# Pairing a strand and packing a helix against a radical SAM domain protein

An exposed β-strand beside a partly hydrophobic helix poses a mixed chemical problem. Backbone groups need aligned hydrogen-bond partners, nonpolar side chains need cover, and nearby charges need compatible neighbours. The target here, a radical SAM domain protein from Thermococcus, presents such a site to a 71-residue minibinder.

Target sequence: MSSVSDPYQPIEAKLKLTRNVLRFMDKRNELMILTKSPLVVRDVDVLRLFPRVEVGLTVNSFEGREKRLFEPLTPIQKARINALKVLHEEGIKNYAFISPIIPGITDVEAIIRETRDFVDWYFLEFLNLRKAGEEFRRILEEEFPESYTLLTDNEKFREYLKNLTGILKRLNAKVEGIETHK

Starting binder: RRPKKFLIISDDADGLTVEELREMVENVDDDEEEVVISLPNSDGLSPEELEEFEDLLLELVRKMNASYDRR

Backbone model:
């Protein structure tokens, strides 16, 4: 029947958009992709044609209630991590964009320990509290007050960041940047 | 000729509107070394908007591809 009745139509149209752009793009260009979607692995055949390509997945540790509260409409973390592994197995340079980091909630160390055998490098981004929206801020302040304090008290944030960078050093993780929004 | 860097960010809440993308296409500069394309969330676009977005993206890429032949 018509494409309007196909339950996969919006997803397939979006996948075709990205794929068409990649197919048309001059492969001499350097290409970097950042996505939350594990479906990026469907384009490995085209991505492989770029001599300089890197594909990143946004990952965090939200599961269960944390996912429902902080990232309800996104693919689950296991699927995103598996996509990084597939990219590695297919010979595509990859990175993990660990975001958002909510101190006391996001387990950066666990993410790195789980992925370091197949992720080439990391970029870390703390929650941008100003841009998170009023409802997100209220949930965090009311239900996770220690995390809220760690993000808003400059001295405690600095202490948290110092501890985090020590962990990254001990893990020997290839972290190319940390965005704090401060 | 020096290759350009494209950064494609998908499912971005601050993704490009059709109008913003049109302005990018109209104002392409051969001196631009980096192009950032932020794709909007899929739940906010009609099939017609997606088609227009695609046409503009392909036109942007066509102009960038052609810059290798011009100096």
């Amino acid at each position: 029947m018509s494409s309007v009745s196909d339950p996969y139509q919006p997803i397939e149209a979006k996948l075709k958009l990205t794929r068409n752009v990649l197919r048309f793009m001059d492969k001499r260009n350097e290409l970097m992709i950042l996505t939350k979607s594990p479906l990026v692995v469907r384009d490995v055949d085209v991505l492989r044609l770029f001599p300089r390509v890197e594909v990143g997945l946004t990952v965090n540790s939200f599961e269960g209630r944390e996912k429902r509260l902080f990232e309800p409409l996104t693919p689950i973390q296991k699927a995103r991590i598996n996509a990084l592994k597939v990219l590695h197995e297919e010979g595509i340079k990859n990175y993990a964009f660990i975001s958002p980091i909510i101190p006391g909630i996001t387990d950066v160390e666990a993410i790195i320990r789980e992925t370091r055998d197949f992720v080439d490098w990391y970029f870390l981004e703390f929650l941008n509290l100003r841009k998170a929206g009023e409802e997100f801020r209220r949930i965090l302040e009311e239900e996770f007050p220690e995390s809220y304090t760690l993000l808003t008290d400059n001295e405690k944030f600095r202490e948290y960041l110092k501890n985090l960078t020590g962990i990254l050093k001990r893990l020997n993780a290839k972290v190319e940047g940390i965005e704090t929004h401060k | 000729r020096r290759p350009k860097k494209f950064l494609i960010i998908s499912d971005d809440a601050d993704g490009l509107t059709v109008e913003e993308l049109r302005e990018m296409v109209e104002n392409v500069d051969d001196d631009e070394e980096e192009v950032v394309i932020s794709l909007p969330n899929s739940d906010g676009l009609s099939p017609e908007e997606l088609e227009e977005f695609e046409d503009l993206l392909l036109e942007l890429v066509r102009k960038m591809n052609a810059s290798y032949d011009r100096r």

All structures and effects on binding described here come from prediction, with no laboratory measurement behind them. The starting design, which is the first running best, lays its first strand along target residues E30 to L34 and its second helix across target L17, V21 and F24. Every edit is made in the binder.

## Step 1: I8P/S10D

Binder I8 touches target L31 and pairs its backbone with M32 and L34, while binder S10 hydrogen-bonds to L34 and T35. The variant ranks far lower, and no reliable pose emerges. Proline lacks a backbone NH and probably disrupts the strand pairing, although the edits are not tested separately.

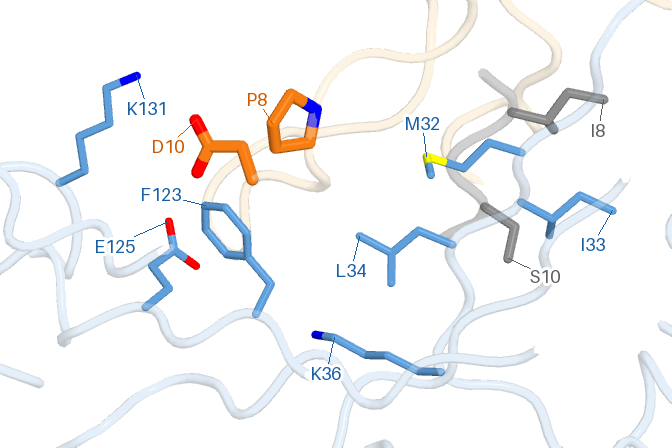
I8P/S10D laid onto the earlier pose near target M32, I33, L34 and K36, with old side chains gray, new ones orange and target residues blue. In every panel, a dashed line is a polar contact in that particular model; the description keeps to bonds found in a majority of the models.

## Step 2: I8T/Y68F

Binder I8 again changes, now with Y68, which lies against target D26, R28 and N29 and hydrogen-bonds to N29. Computed binding is about the same, so the starting design stays. T8 only grazes target M32, and F68 keeps its neighbours without the hydrogen bond. Threonine suits strands, which may explain why it is tolerated.

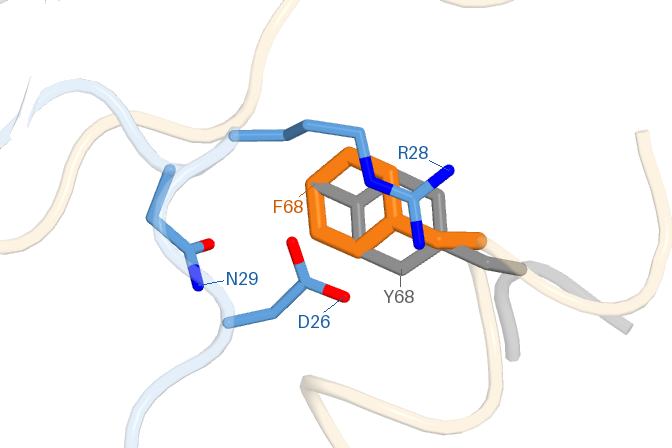
Y68F beside target D26, R28 and N29.

## Step 3: K4E/Y68F

Binder K4 makes backbone hydrogen bonds with target N29 and E30, and Y68 offers its hydroxyl to N29. The rank hardly moves. E4 retains the bond to E30, while both bonds to N29 disappear. Neither the charge at position 4 nor the hydroxyl at 68 appears essential.

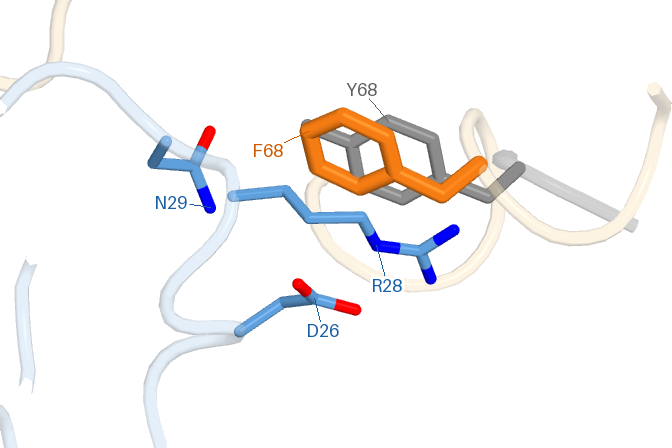
Y68F with target D26, R28 and N29.

## Step 4: L50Y/Y68L

Binder L50 scarcely reaches target A13, whereas Y68 rests on the target loop containing D26, R28 and N29. This variant is superior by the score and becomes the running best. Y50 spreads over target A13, K14 and L17 and hydrogen-bonds to the K14 backbone; L68 still touches D26 and R28. The larger ring plausibly covers surface that leucine cannot reach, though either edit may contribute.

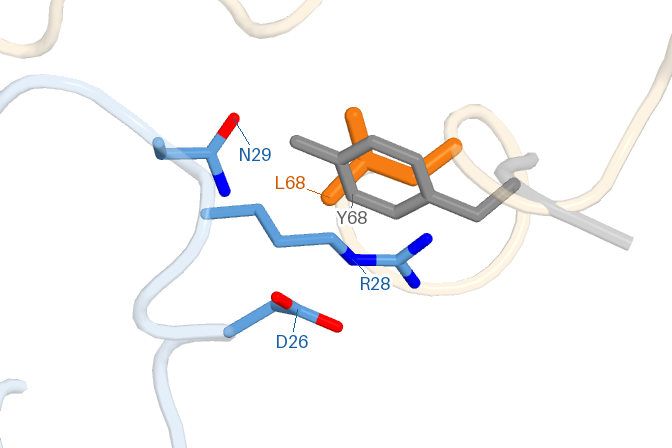
Y68L next to target D26, R28 and N29.

## Step 5: E54A/L57D

Binder E54 touches target L17, and binder L57 covers L17 and V21. Computed binding goes down sharply, and the pair is discarded. A54 still meets L17, but D57 hardly engages either residue. Binder F53 also leaves L17, and binder D11 loses its salt bridge with target K14. A carboxylate facing this hydrophobic patch probably sheds water without compensation.

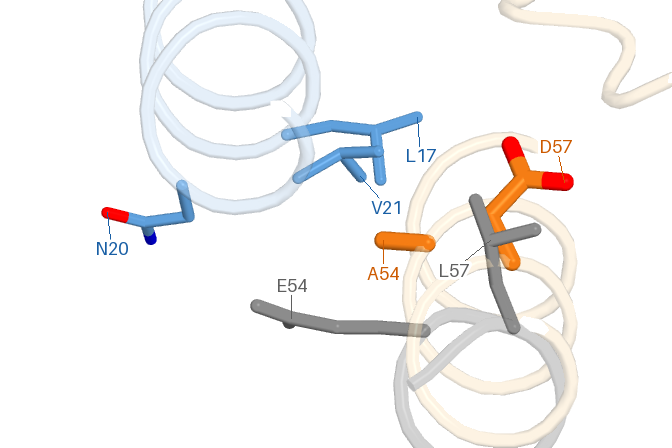
E54A/L57D facing target L17, N20 and V21.

## Step 6: P3F/D69F

Both old residues meet target R28, P3 by packing and D69 through a salt bridge. The design ranks lower than the running best. F3 still touches R28, but F69 finds no lasting partner, and binder L68 loses R28 too. Giving up the charge pair is one possible cost.

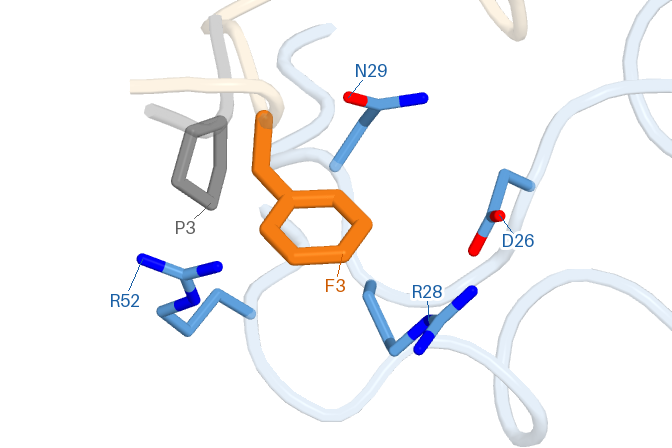
P3F near target D26, R28, N29 and R52.

## Step 7: K4T/D69W

Binder K4 bonds through its backbone to target N29 and E30, while D69 pairs with R28. By the score, the result is inferior. T4 preserves both backbone interactions, but W69 merely brushes D26 and R28. Suspicion therefore falls on the tryptophan, a large ring with little to cover on this polar loop.

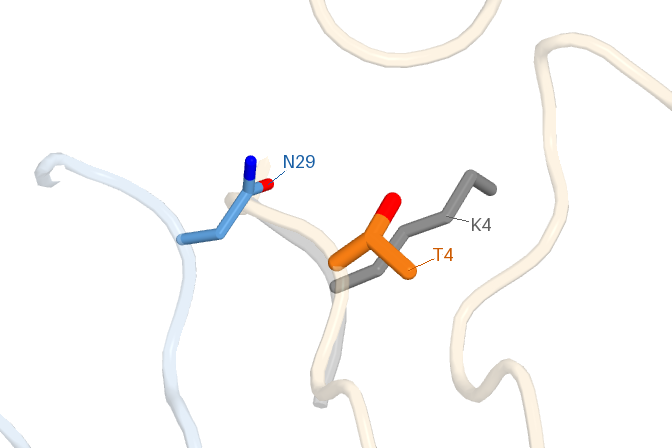
K4T beside target N29.

## Step 8: L57V/N65I

Binder L57 spans target L17 and V21; binder N65 touches D26 and hydrogen-bonds to the backbone of F24 and D26. A large fall in computed binding follows. V57 reaches only V21, and I65 makes glancing contacts without the hydrogen bonds. Both new residues are also β-branched, a shape that may sit less comfortably in the binder's helix.

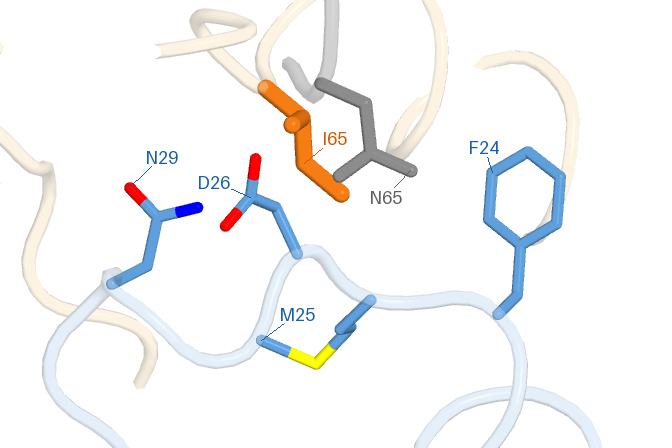
N65I among target F24, M25, D26 and N29.

## Step 9: K5P/L68Y

Binder K5 lies against target E30 and M32, and L68 against D26 and R28. The variant ranks lower. The restored Y68 hydrogen-bonds to the target backbone at R28 and N29, but P5 touches N29 instead of the strand, and binder K4 loses its backbone bonds. Proline probably frays the pairing, though undoing Y68L may also matter.

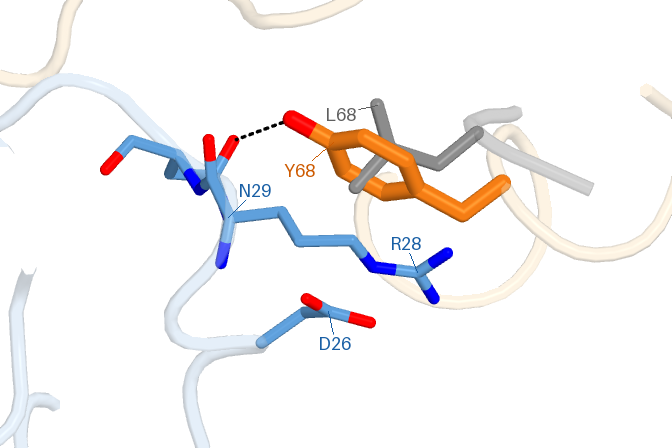
L68Y against target D26, R28 and N29.

## Step 10: I8V/P40Y

Binder I8 contacts target L31 from within the paired strand, while P40 just skims target K14. The combination is far inferior by the score. V8 keeps its backbone bonds but loses L31, Y40 gains no real contact, and binder S10 unpairs from L34. Since T8 also loses L31 without evident harm in step 2, replacing the loop proline may be the greater problem.

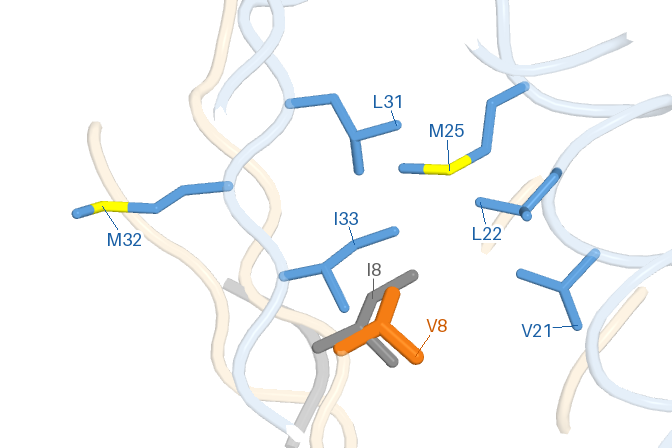
I8V near target V21, L22, M25, L31 and I33.

## Step 11: L7E/N65R

Binder L7 rests on target M32, and N65 hydrogen-bonds to the backbone of F24 and D26. Computed binding goes down. E7 still touches M32, and R65 keeps only the bond to F24. Glutamate may be a poor partner for methionine, and arginine may be too long to reproduce the bonds of asparagine.

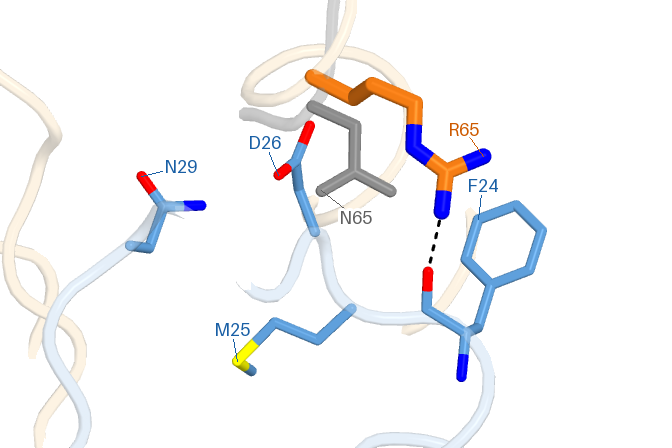
N65R beside target F24, M25, D26 and N29.

## Step 12: S10D/L58K

Binder S10 pairs with target L34 and hydrogen-bonds to T35; L58 covers target N20, V21 and F24. The variant ranks higher and is carried forward as the running best. D10 keeps the bonds of serine, forms a salt bridge with target K14 and extends backbone pairing to K36. Binder D11 trades its K14 bridge for a bond to K36, and binder D12 now pairs with K14. K58 still lies along N20 and F24.

The enlarged polar network is a likely reason, although the edits are not separated. The result also points to proline as the trouble in step 1.

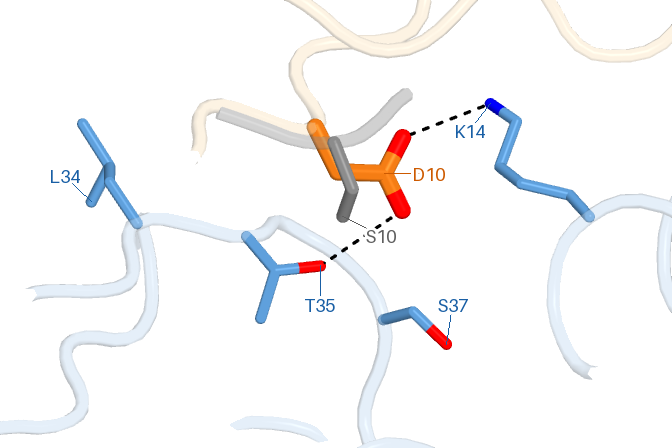
S10D with target K14, L34, T35 and S37.

## Step 13: D11V/D43P

Binder D11 has a backbone hydrogen bond to target K36, and D43 has no persistent contact. Computed binding is essentially unchanged, so the step 12 design stays. V11 keeps the bond and touches L34, T35 and K36, while P43 remains out of contact. Binder L39 and P40 lose target T18 and L17, respectively, perhaps offsetting the added packing.

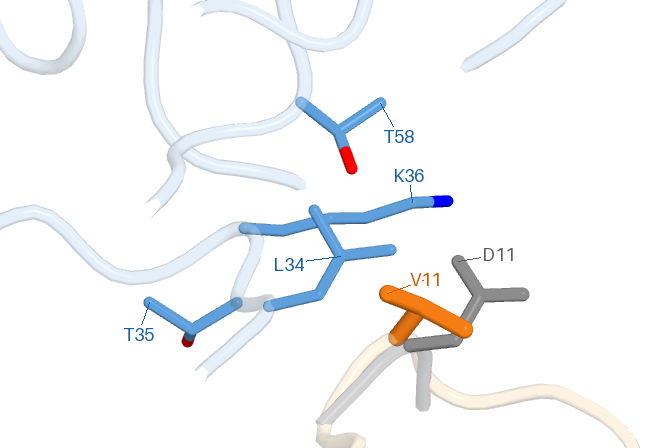
D11V near target L34, T35, K36 and T58.

## Step 14: D10E/Y50F

Binder D10 links target K14 with L34, T35 and K36, and Y50 covers A13, K14 and L17. These conservative edits prove inferior by the score. F50 packs as tyrosine does. E10 hydrogen-bonds to T18 and T35 but loses the K14 salt bridge and the K36 pairing, and binder D12 also releases K14. The extra methylene probably misplaces the carboxylate.

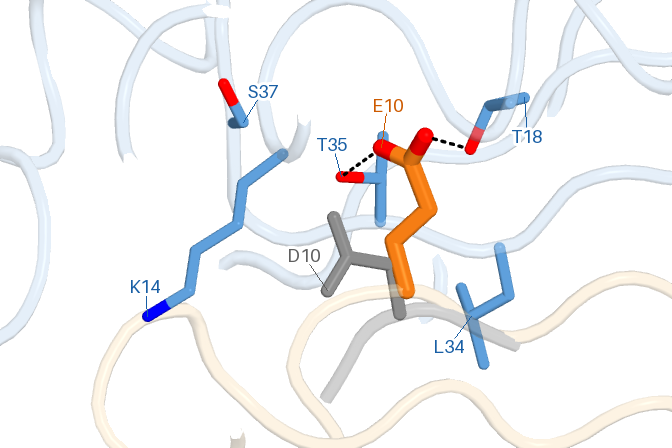
D10E among target K14, T18, L34 and T35.

## Step 15: F6Y/D11E

Binder F6 touches target M25 and N29 and pairs with E30 and M32, while D11 bonds to K36. The design ranks about level with the running best, which is retained. Y6 reproduces the contacts of phenylalanine. E11 exchanges the K36 bond for packing on L34 and K36 and a hydrogen bond to target T58. Both positions seem to allow some variation.

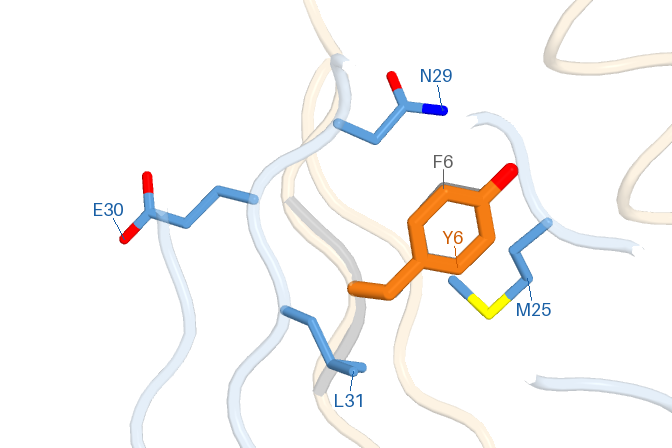
F6Y against target M25, N29, E30 and L31.

## Step 16: K4Y/K5F

Binder K4 bonds to target N29 and E30, and K5 lies across E30 and M32. Computed binding goes down. The pose shifts: Y4 takes over the contacts of K5, and F5 those of binder F6. The strand apparently slips by one residue, perhaps because the new phenylalanine competes for the place beside target M25.

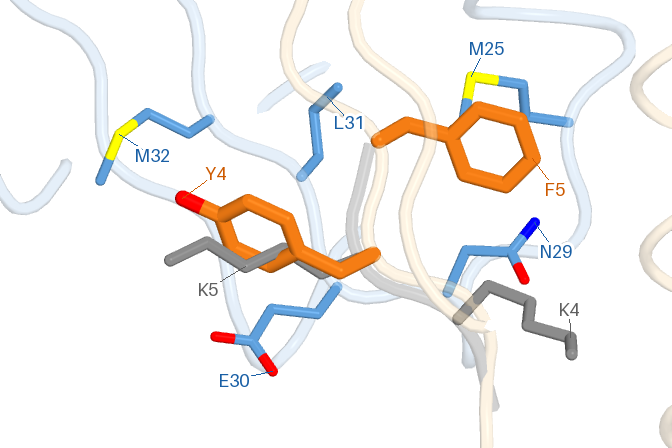
K4Y/K5F along target M25, N29, E30, L31 and M32.

## Step 17: K5R/D69M

Binder K5 touches target E30 and M32, while D69 now sits near the like-charged D26. The pair ranks lower. R5 gains a salt bridge with E30 but leaves M32, and M69 barely meets the target. Farther away, binder D10 and D11 lose their bonds to K36, and D12 its bridge to K14. Those losses may matter, but the local contacts do not explain them.

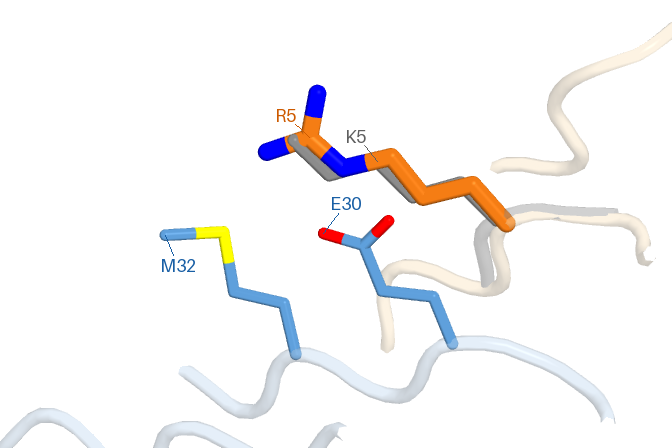
K5R beside target E30 and M32.

## Step 18: I8W/P40W

Binder I8 touches target L31, and P40 now contacts L17 and hydrogen-bonds to the K14 backbone. The variant is inferior by the score. W8 stays paired and reaches target T18, V21, L22 and I33, while W40 keeps its bond but loses L17. Binder D11, D12 and L39 lose their hold on K36, K14 and T18, respectively. The added bulk may displace these loops.

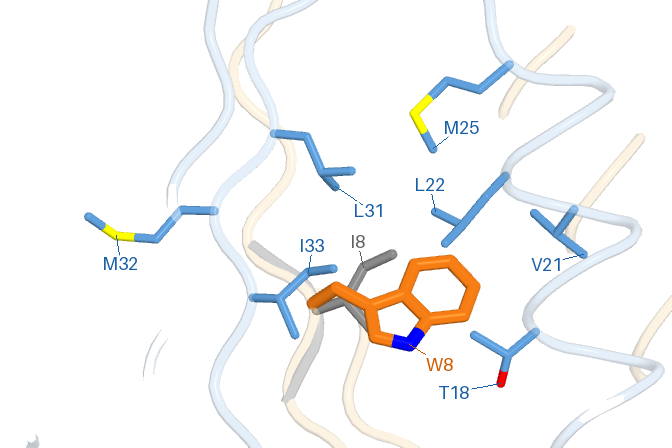
I8W among target T18, V21, L22, M25, L31 and I33.

## What this target asks of a binder

The overall best is the step 12 design, carrying S10D/L50Y/L58K/Y68L. It ranks far higher than the start, and its interface is predicted with confidence.

Final binder: RRPKKFLIIDDDADGLTVEELREMVENVDDDEEEVVISLPNSDGLSPEEYEEFEDLLKELVRKMNASLDRR

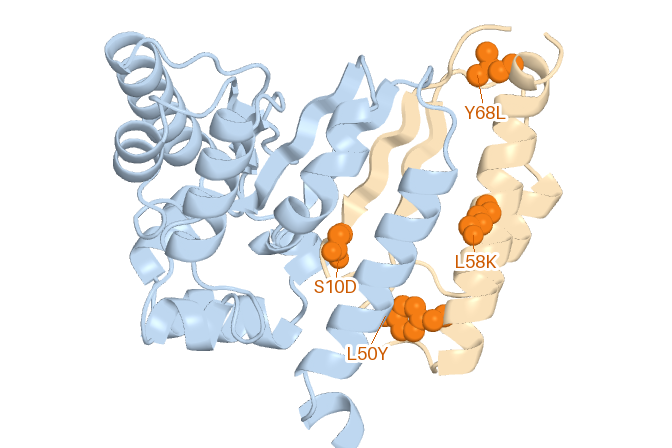
The final complex, with the target pale blue, the binder pale orange and side chains that differ from the start as orange spheres.

Because edits come in pairs, individual preferences remain inferences. The predictions favor binder residues 4 to 10 paired in register with target E30 to K36, with an aromatic ring at position 6 beside M25 and a moderate side chain, such as isoleucine, at 8. They favor a short carboxylate at 10, joined by D12, facing target K14.

On the binder's helix, they favor tyrosine at 50 over target A13, K14 and L17, and hydrophobic F53, L57 and V61 along L17, V21 and F24. Lysine fits at 58 and leucine at 68, while a compact hydrogen-bonding residue suits 65. Positions 11 and 43 appear permissive.

The predictions disfavor proline in the paired strand, aromatics at 4 and 5 together, and aspartate or valine at 57. Large rings at 40 and hydrophobic replacements for D69 also appear only in lower-ranked designs.